Biochemist: The target is an anti-sigma factor antagonist from Eubacteriales, possibly just one domain of it, and the site spans its N-terminal strand and a neighbouring helix.

Target: MEVMFRSSGNVLITLLRGDIDHHTASALRHTIDQSMKEFGCSDLVMDFSGVGFMDSAGIGVVLGRYKKMVKSGGRICISGCSPHVARLLEMAGVFSLVQQADTQRQAELMLQSAPQMTGEV

Starting minibinder: QLFDVEVGGATITDEGIRLNPARLNEKQRALMAAYQFIQKYPKISKISLIESPESFLEEVAKRNKELYELLKKNPDVIEEFLEKLKEALKKKQ

A model of the two together, with the target as the first chain:
């Protein structure tokens, strides 16, 4: 399991590579939370294009980040899901809460171009 | 890709920092934090680093005491990163 982090304005871009399961989920969520703090970002992109396998622990990572974003007034967008990952997230109701994009760049643009409720000043 | 610096088990590039979450440690957290500071203050980071790693650390201390302390706790990995980055920036000029 690897992650790549970069910032684009207030948006933390995370590229996920490998499997997300109960063995990797705790370290992944901690690393994302730490990176949000270190980069000073309010919004999050989780790009799944490198994720081959995901179980219900991966749903927990996404929903946990959603809850954190709601508390901070930020937004989250998911990108690059395979058909199988997308079905799992949809079955869990994730896309009723979290925005979806086809690509990491589209997700980045959505969070930069959408009206903001916080963080303007 | 303009540069690719490997240090402390992380890869730092002009497009991001790549690491393994299962092996995240204080040294990698320090590298991630230093990288973020450079992205937040690119001009002052470049100017101060070209002068010296010590000058860069002084600019960090002025703006973020907690970050400065984290970097100071990890001197070997941060020194290696800053020296490699300084050399990469000189080649780019």
């Amino acid at each position: 399991m690897e992650v790549m982090f970069r910032s684009s304005g207030n948006v933390l871009i995370t590229l996920l590579r490998g499997d997300i399961d109960h063995h990797t989920a705790s370290a992944l969520r901690h690393t994302i939370d730490q990176s949000m703090k270190e980069f000073g970002c309010s919004d999050l992109v989780m790009d799944f294009s490198g994720v081959g396998f995901m179980d219900s622990a991966g749903i927990g990572v996404v929903l946990g980040r959603y809850k954190k974003m709601v508390k901070s007034g930020g937004r989250i967008c998911i990108s690059g899901c395979s058909p199988h990952v997308a079905r799992l997230l949809e079955m869990a109701g994730v896309f009723s809460l979290v925005q979806q994009a086809d690509t990491q760049r589209q997700a980045e643009l959505m969070l930069q171009s959408a009206p903001q409720m916080t963080g303007e000043v | 890709q303009l540069f690719d610096v490997e240090v402390g088990g992380a890869t730092i590039t002009d497009e991001g920092i790549r690491l393994n979450p299962a092996r995240l440690n204080e040294k990698q957290r320090a590298l991630m934090a230093a990288y973020q500071f450079i992205q937040k203050y690119p001009k002052i980071s470049k100017i101060s680093l070209i002068e010296s790693p010590e000058s860069f650390l002084e600019e960090v201390a002025k703006r973020n005491k907690e970050l400065y302390e984290l970097l100071k706790k990890n001197p070997d990995v941060i020194e290696e990163f800053l020296e490699k980055l300084k050399e990469a920036l000189k080649k780019k000029q």

Structural biologist: None of these binders has been made or assayed; structures and outcomes alike are computed. Changed residues are always the binder's, and the partners they touch are the target's.

Biochemist: The first round is P21N. This loop proline rests against target E2, V3, A27, L28 and T31. Which way does affinity move?

Structural biologist: Downward, by prediction. The variant has no reliable binding pose. Proline probably stiffens the loop and fills a largely nonpolar patch, which polar asparagine would do poorly.

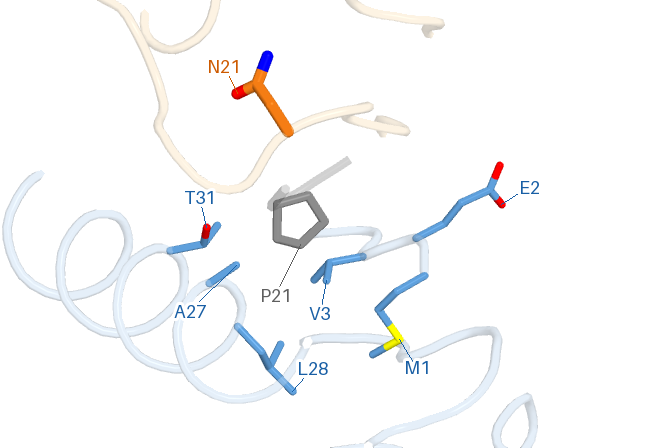
P21N near target E2, V3, A27, L28 and T31, with the old side chain gray, the new one orange and target residues blue. The close-ups each come from a single predicted structure, whose polar contacts are dashed; a bond that most other predictions lack is treated as absent in the text.

Biochemist: S48L changes a second-helix serine with no lasting target contact. Claim: it binds better than the baseline, our best design so far. Agree?

Structural biologist: Disagree; predicted binding is about equal. Leucine makes no steady contact either, so the baseline stays.

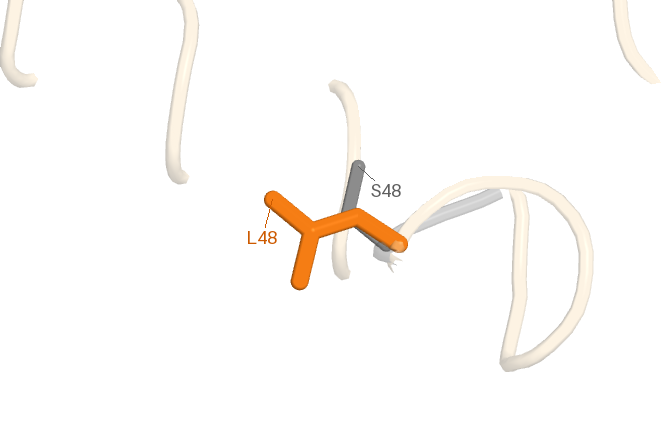
S48L, with the old binder overlaid on the new pose and no target residue close enough to draw.

Biochemist: In the first helix, R29 leans on target Q34. Does R29H lower binding?

Structural biologist: No, it stays level in the prediction. Histidine touches and hydrogen-bonds to Q34 and E38, but those contacts bring no clear gain, and arginine stays.

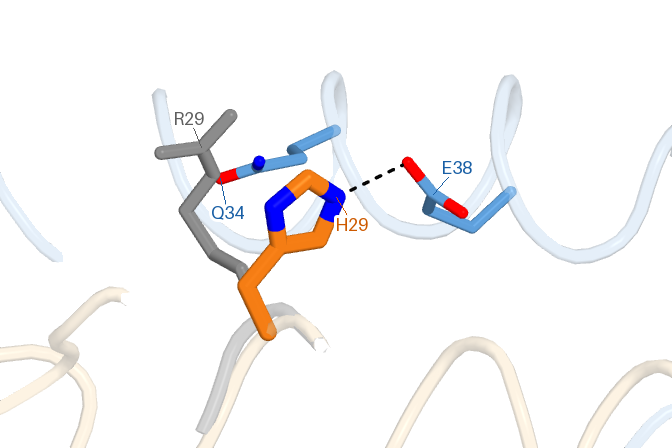
R29H beside target Q34 and E38.

Biochemist: Strand residue I17 pairs its backbone with target F5 and lies against that residue. Which direction for I17Y?

Structural biologist: Affinity likely drops, and no dependable pose emerges. Branched isoleucine suits a strand, while tyrosine may be too bulky beside F5.

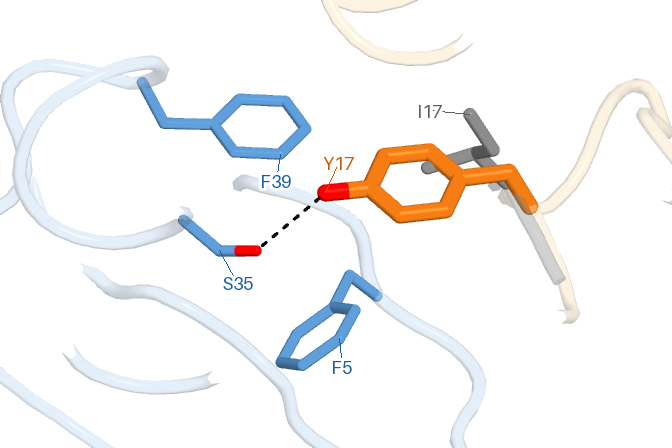
I17Y with target F5, S35 and F39.

Biochemist: Q36, in the first helix, touches target E38 and F39. Say Q36R binds better. Do you agree?

Structural biologist: I disagree; it is predicted to bind worse, with its placement uncertain. A positive charge near E38 sounds attractive, but there may be too little room for arginine.

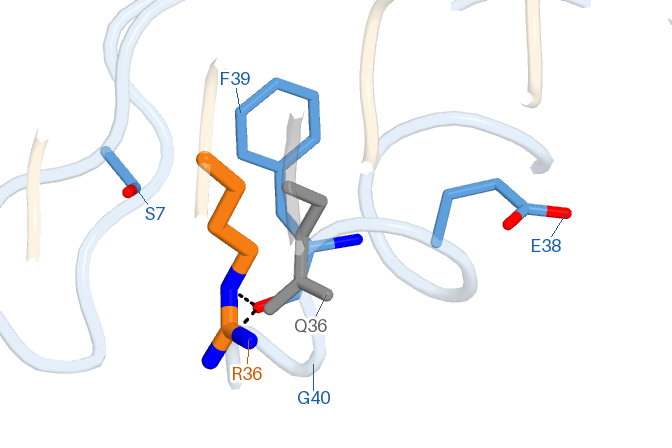
Q36R among target S7, E38, F39 and G40.

Biochemist: A33D comes with Y35S. In that same helix, A33 grazes target E38 and Y35 contacts target F39. Does binding fall?

Structural biologist: Yes, predicted binding falls and the pose becomes doubtful. Aspartate could repel E38, and serine gives up an aromatic surface; either could be responsible.

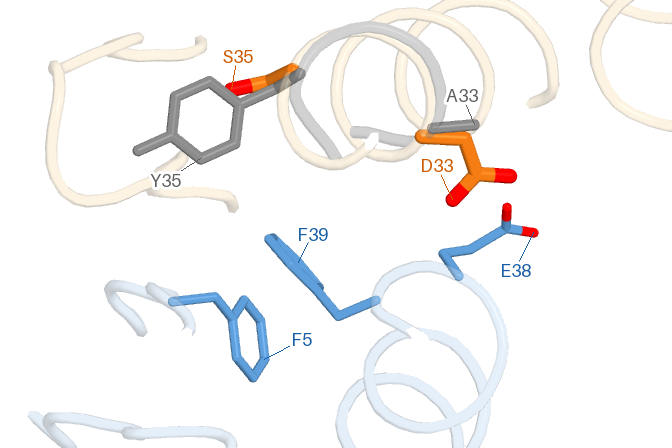
A33D and Y35S overlaid on the earlier pose, with target F5, E38 and F39.

Biochemist: Next are R18Y and L19T, on the strand. R18 touches target E2 and M4; L19 pairs its backbone with V3 and contacts V3 and F5. Up or down?

Structural biologist: Down, as modelled, with no convincing pose. The pair removes both a positive charge near E2 and a nonpolar side chain against F5, so I cannot separate their effects.

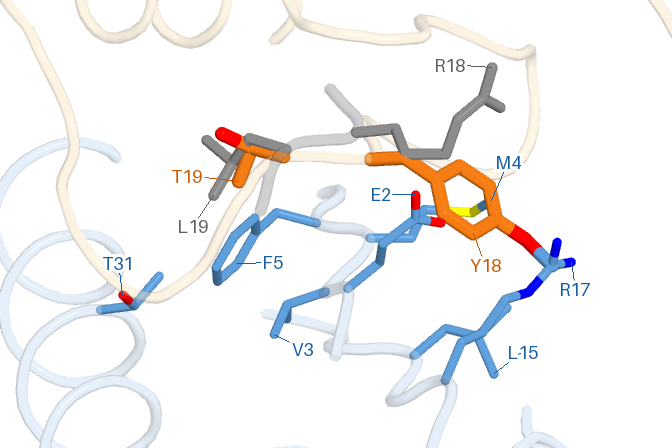
R18Y and L19T facing target E2, V3, M4 and F5.

Biochemist: M32, in the first helix, sits against target S35. Claim: M32R is the better binder.

Structural biologist: Agreed, it is predicted to bind better and becomes the baseline. Arginine contacts F5 and S35, hydrogen-bonds to T31 and Q34, and forms a salt bridge with E38. Its long stem and charged tip seem to suit this mixed surface. Binder R18 also gains a salt bridge to E2, though it lies near the target's positive R17.

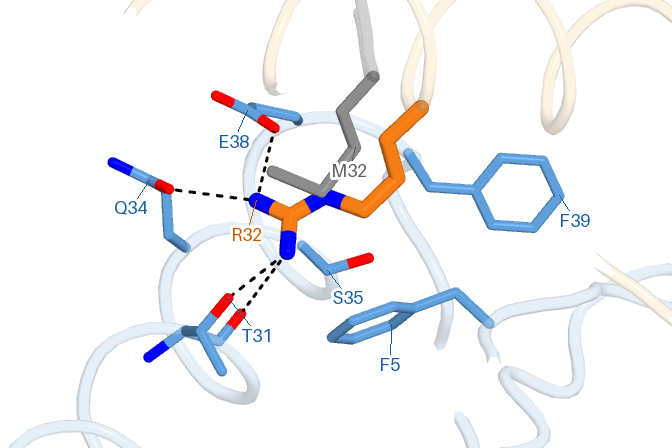
M32R among target F5, T31, Q34, S35, E38 and F39.

Biochemist: Now Y35F with S55A. Binder Y35 currently rests on target R6, while S55, in the third helix, has no stable contact. Does binding go down?

Structural biologist: No, the prediction goes up, and both changes carry forward. F35 keeps the R6 contact, A55 makes no steady one, and binder N64 gains a hydrogen bond to the E38 backbone. The hydroxyl may be dispensable and alanine may steady its helix, but neither change is isolated.

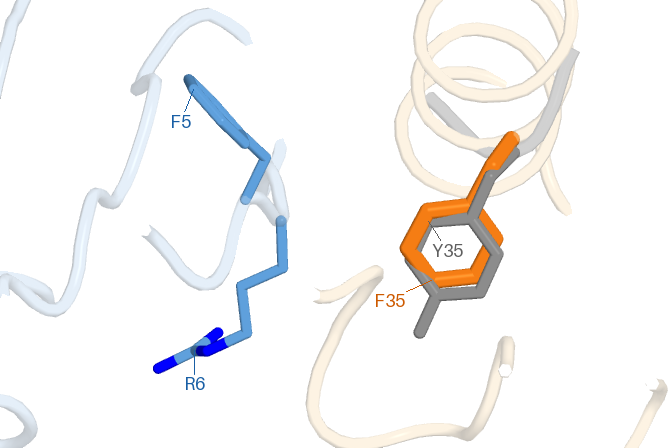
Y35F beside target F5 and R6.

Biochemist: A33 only brushes target E38. Where does A33V take affinity?

Structural biologist: Likely nowhere, so alanine stays. Valine reaches F39, but binder R32 and N64 lose hydrogen bonds while others form. The gains and losses may cancel.

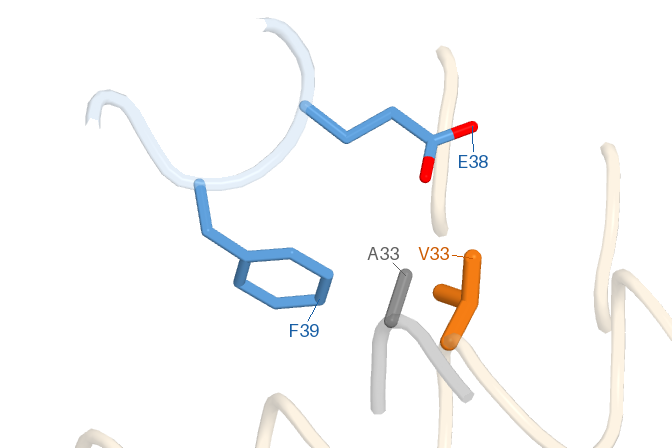
A33V beside target E38 and F39.

Biochemist: Loop residue N20 scarcely meets target M1 and E2. Suppose I claim N20S binds better.

Structural biologist: I disagree; it is predicted to be far worse, with no trustworthy pose. Such faint contacts do not explain that. Asparagine may help shape the loop leading into P21.

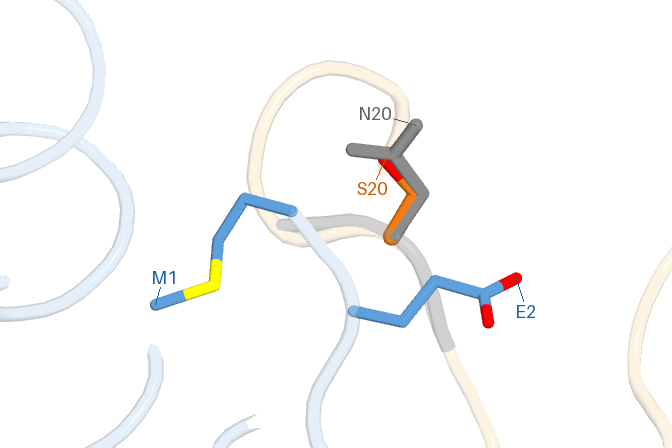
N20S near target M1 and E2.

Biochemist: I17A comes with F35Y. I17 pairs with and touches target F5, and F35 lies on R6. Does binding decline?

Structural biologist: Yes, sharply in the prediction, and the pose is unresolved. Earlier designs dock with tyrosine at 35, so I suspect the loss of isoleucine's bulk, though this pair cannot establish that.

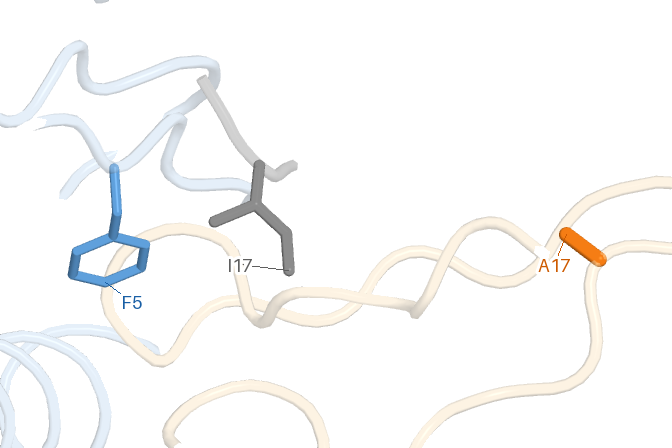
I17A overlaid on the earlier pose, beside target F5.

Biochemist: E15, in a loop, lightly touches target M4 and R6. Which direction for E15D?

Structural biologist: Neither; affinity is likely unchanged. Aspartate keeps the charge and the same faint contacts. The baseline stands.

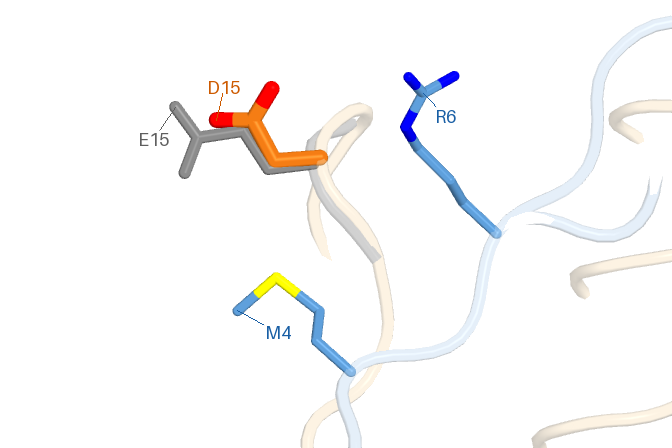
E15D near target M4 and R6.

Biochemist: Q36 now hydrogen-bonds to target S35 and contacts F39. Claim: Q36G binds better.

Structural biologist: Agreed, far better by prediction, and it is the new baseline. Glycine hardly touches E38 and F39, but binder R32 and F35 now reach F39, and A33 settles against E38, although a few other contacts go. Glycine usually destabilizes helices, yet here removing the side chain probably allows a closer fit. That also fits the earlier loss with arginine.

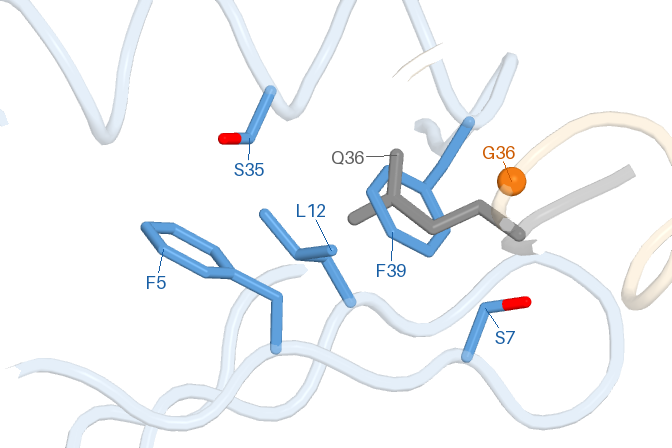
Q36G with target F5, S7, L12, S35 and F39.

Biochemist: Take R32Y with A33N. R32 touches target F5 and F39, hydrogen-bonds to T31, Q34 and S35, and forms a salt bridge with E38, which A33 also touches. Does binding drop?

Structural biologist: Yes, the predicted drop is large, and no pose is credible. Tyrosine cannot replace the salt bridge, a plausible cause, but asparagine may contribute.

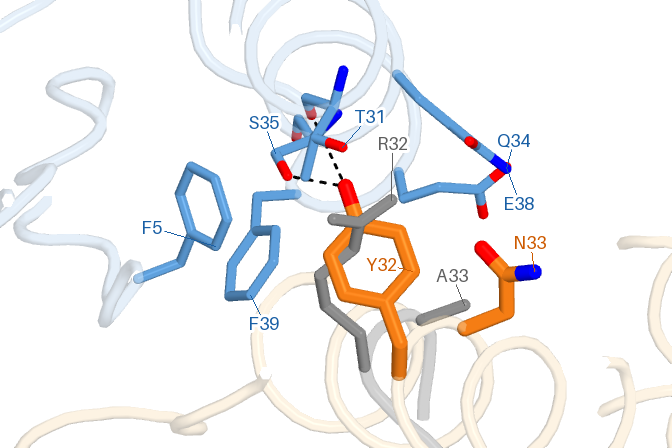
R32Y and A33N facing target F5, T31, Q34, S35, E38 and F39.

Biochemist: P21R and L24K both alter the loop. P21 rests on target E2, V3, A27 and T31, while L24 skims T31 and Q34. Which way?

Structural biologist: Affinity likely falls a long way. R21 only grazes M1, while K24 hydrogen-bonds to S26 and touches A27 and H30. Binder R32 loses its hydrogen bonds to T31 and Q34. The long, charged side chains together seem to disturb how the loop sits.

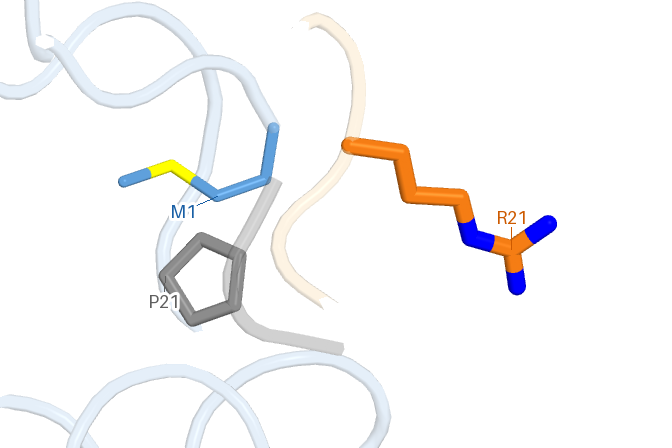
P21R near target M1, with the old binder overlaid on the new pose.

Biochemist: A33V returns, with K91A. A33 now lies against target E38; K91, in the last helix, has no persistent contact. Is it fair to claim better binding?

Structural biologist: Yes, as predicted, and both changes join the baseline. V33 stays on E38, binder L67 joins it there, and R29 regains Q34. A91 has no steady contact. Valine may fit better now that 36 is glycine, but K91A could also matter.

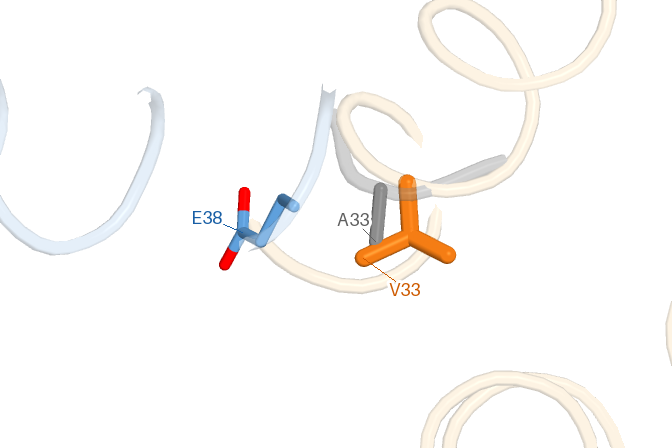
A33V beside target E38.

Biochemist: Loop residue L24 only skims target T31 and Q34. Does L24V reduce binding?

Structural biologist: Yes, in the model, so leucine stays. Valine just brushes T31, and binder L67 loses E38. Leucine may help position the loop and helix, though its own contacts explain little.

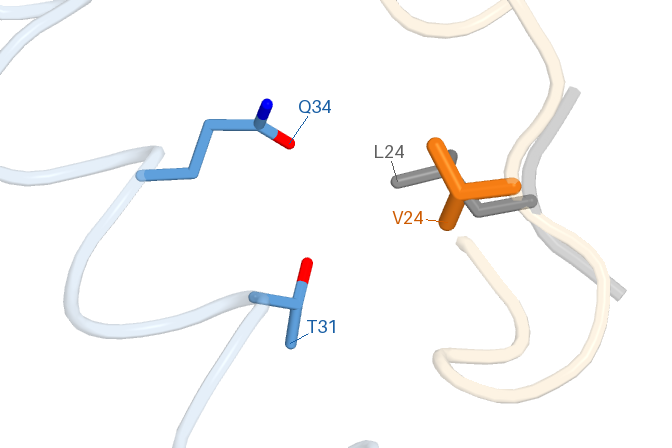
L24V near target T31 and Q34.

Biochemist: Now L19V with L24V. L19 pairs with the target's V3 backbone and touches F5; L24 again skims T31 and Q34. Up or down?

Structural biologist: Far down, by prediction. Both valines keep those contacts, and binder E15 gains a salt bridge to target R17, but P21 loses E2 and T31, and R32 loses F5. The drop exceeds that of L24V alone, suggesting that shortening L19 adds a cost.

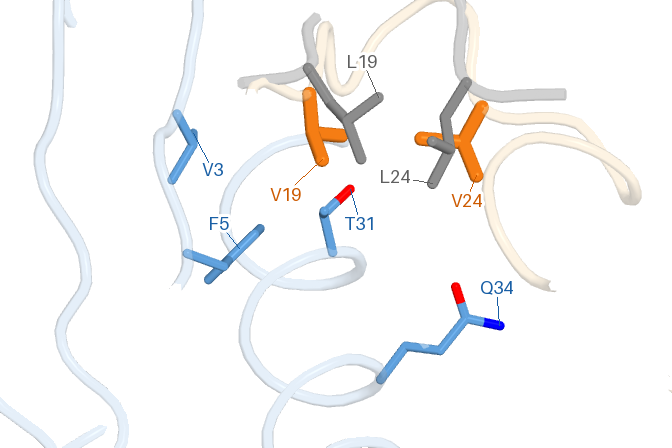
L19V and L24V with target V3, F5, T31 and Q34.

Biochemist: Which design is best overall?

Structural biologist: The one carrying M32R, A33V, Y35F, Q36G, S55A and K91A. It is predicted to bind far better than the start, with a confidently modelled interface.

Final minibinder: QLFDVEVGGATITDEGIRLNPARLNEKQRALRVAFGFIQKYPKISKISLIESPEAFLEEVAKRNKELYELLKKNPDVIEEFLEKLKEALKAKQ

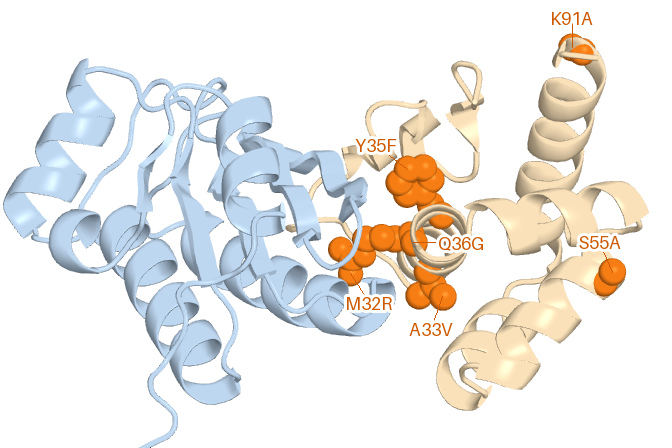
The final complex, with the target pale blue, the binder pale orange and side chains that differ from the start as orange spheres.

Biochemist: So what does this target want from a binder?

Structural biologist: The predictions favor a strand paired with target V3 and F5, with nonpolar I17 and L19 against F5 and R18 bridging to E2. In the following loop they favor N20, L24 and a proline at 21 covering target V3, A27 and T31.

On the helix, they favor arginine at 32 to reach T31, Q34 and E38, and glycine at 36, apparently leaving room for target F39. The best design also has an aromatic ring at 35, against R6 and F39, and a small nonpolar residue at 33, beside E38.

They argue against tyrosine at 17, long side chains at 36, asparagine at 21, serine at 20 and valine at 24. With less certainty, since these come in pairs, they also disfavor smaller residues at 17 and 19, polar ones at 33 and added positive charges in the loop.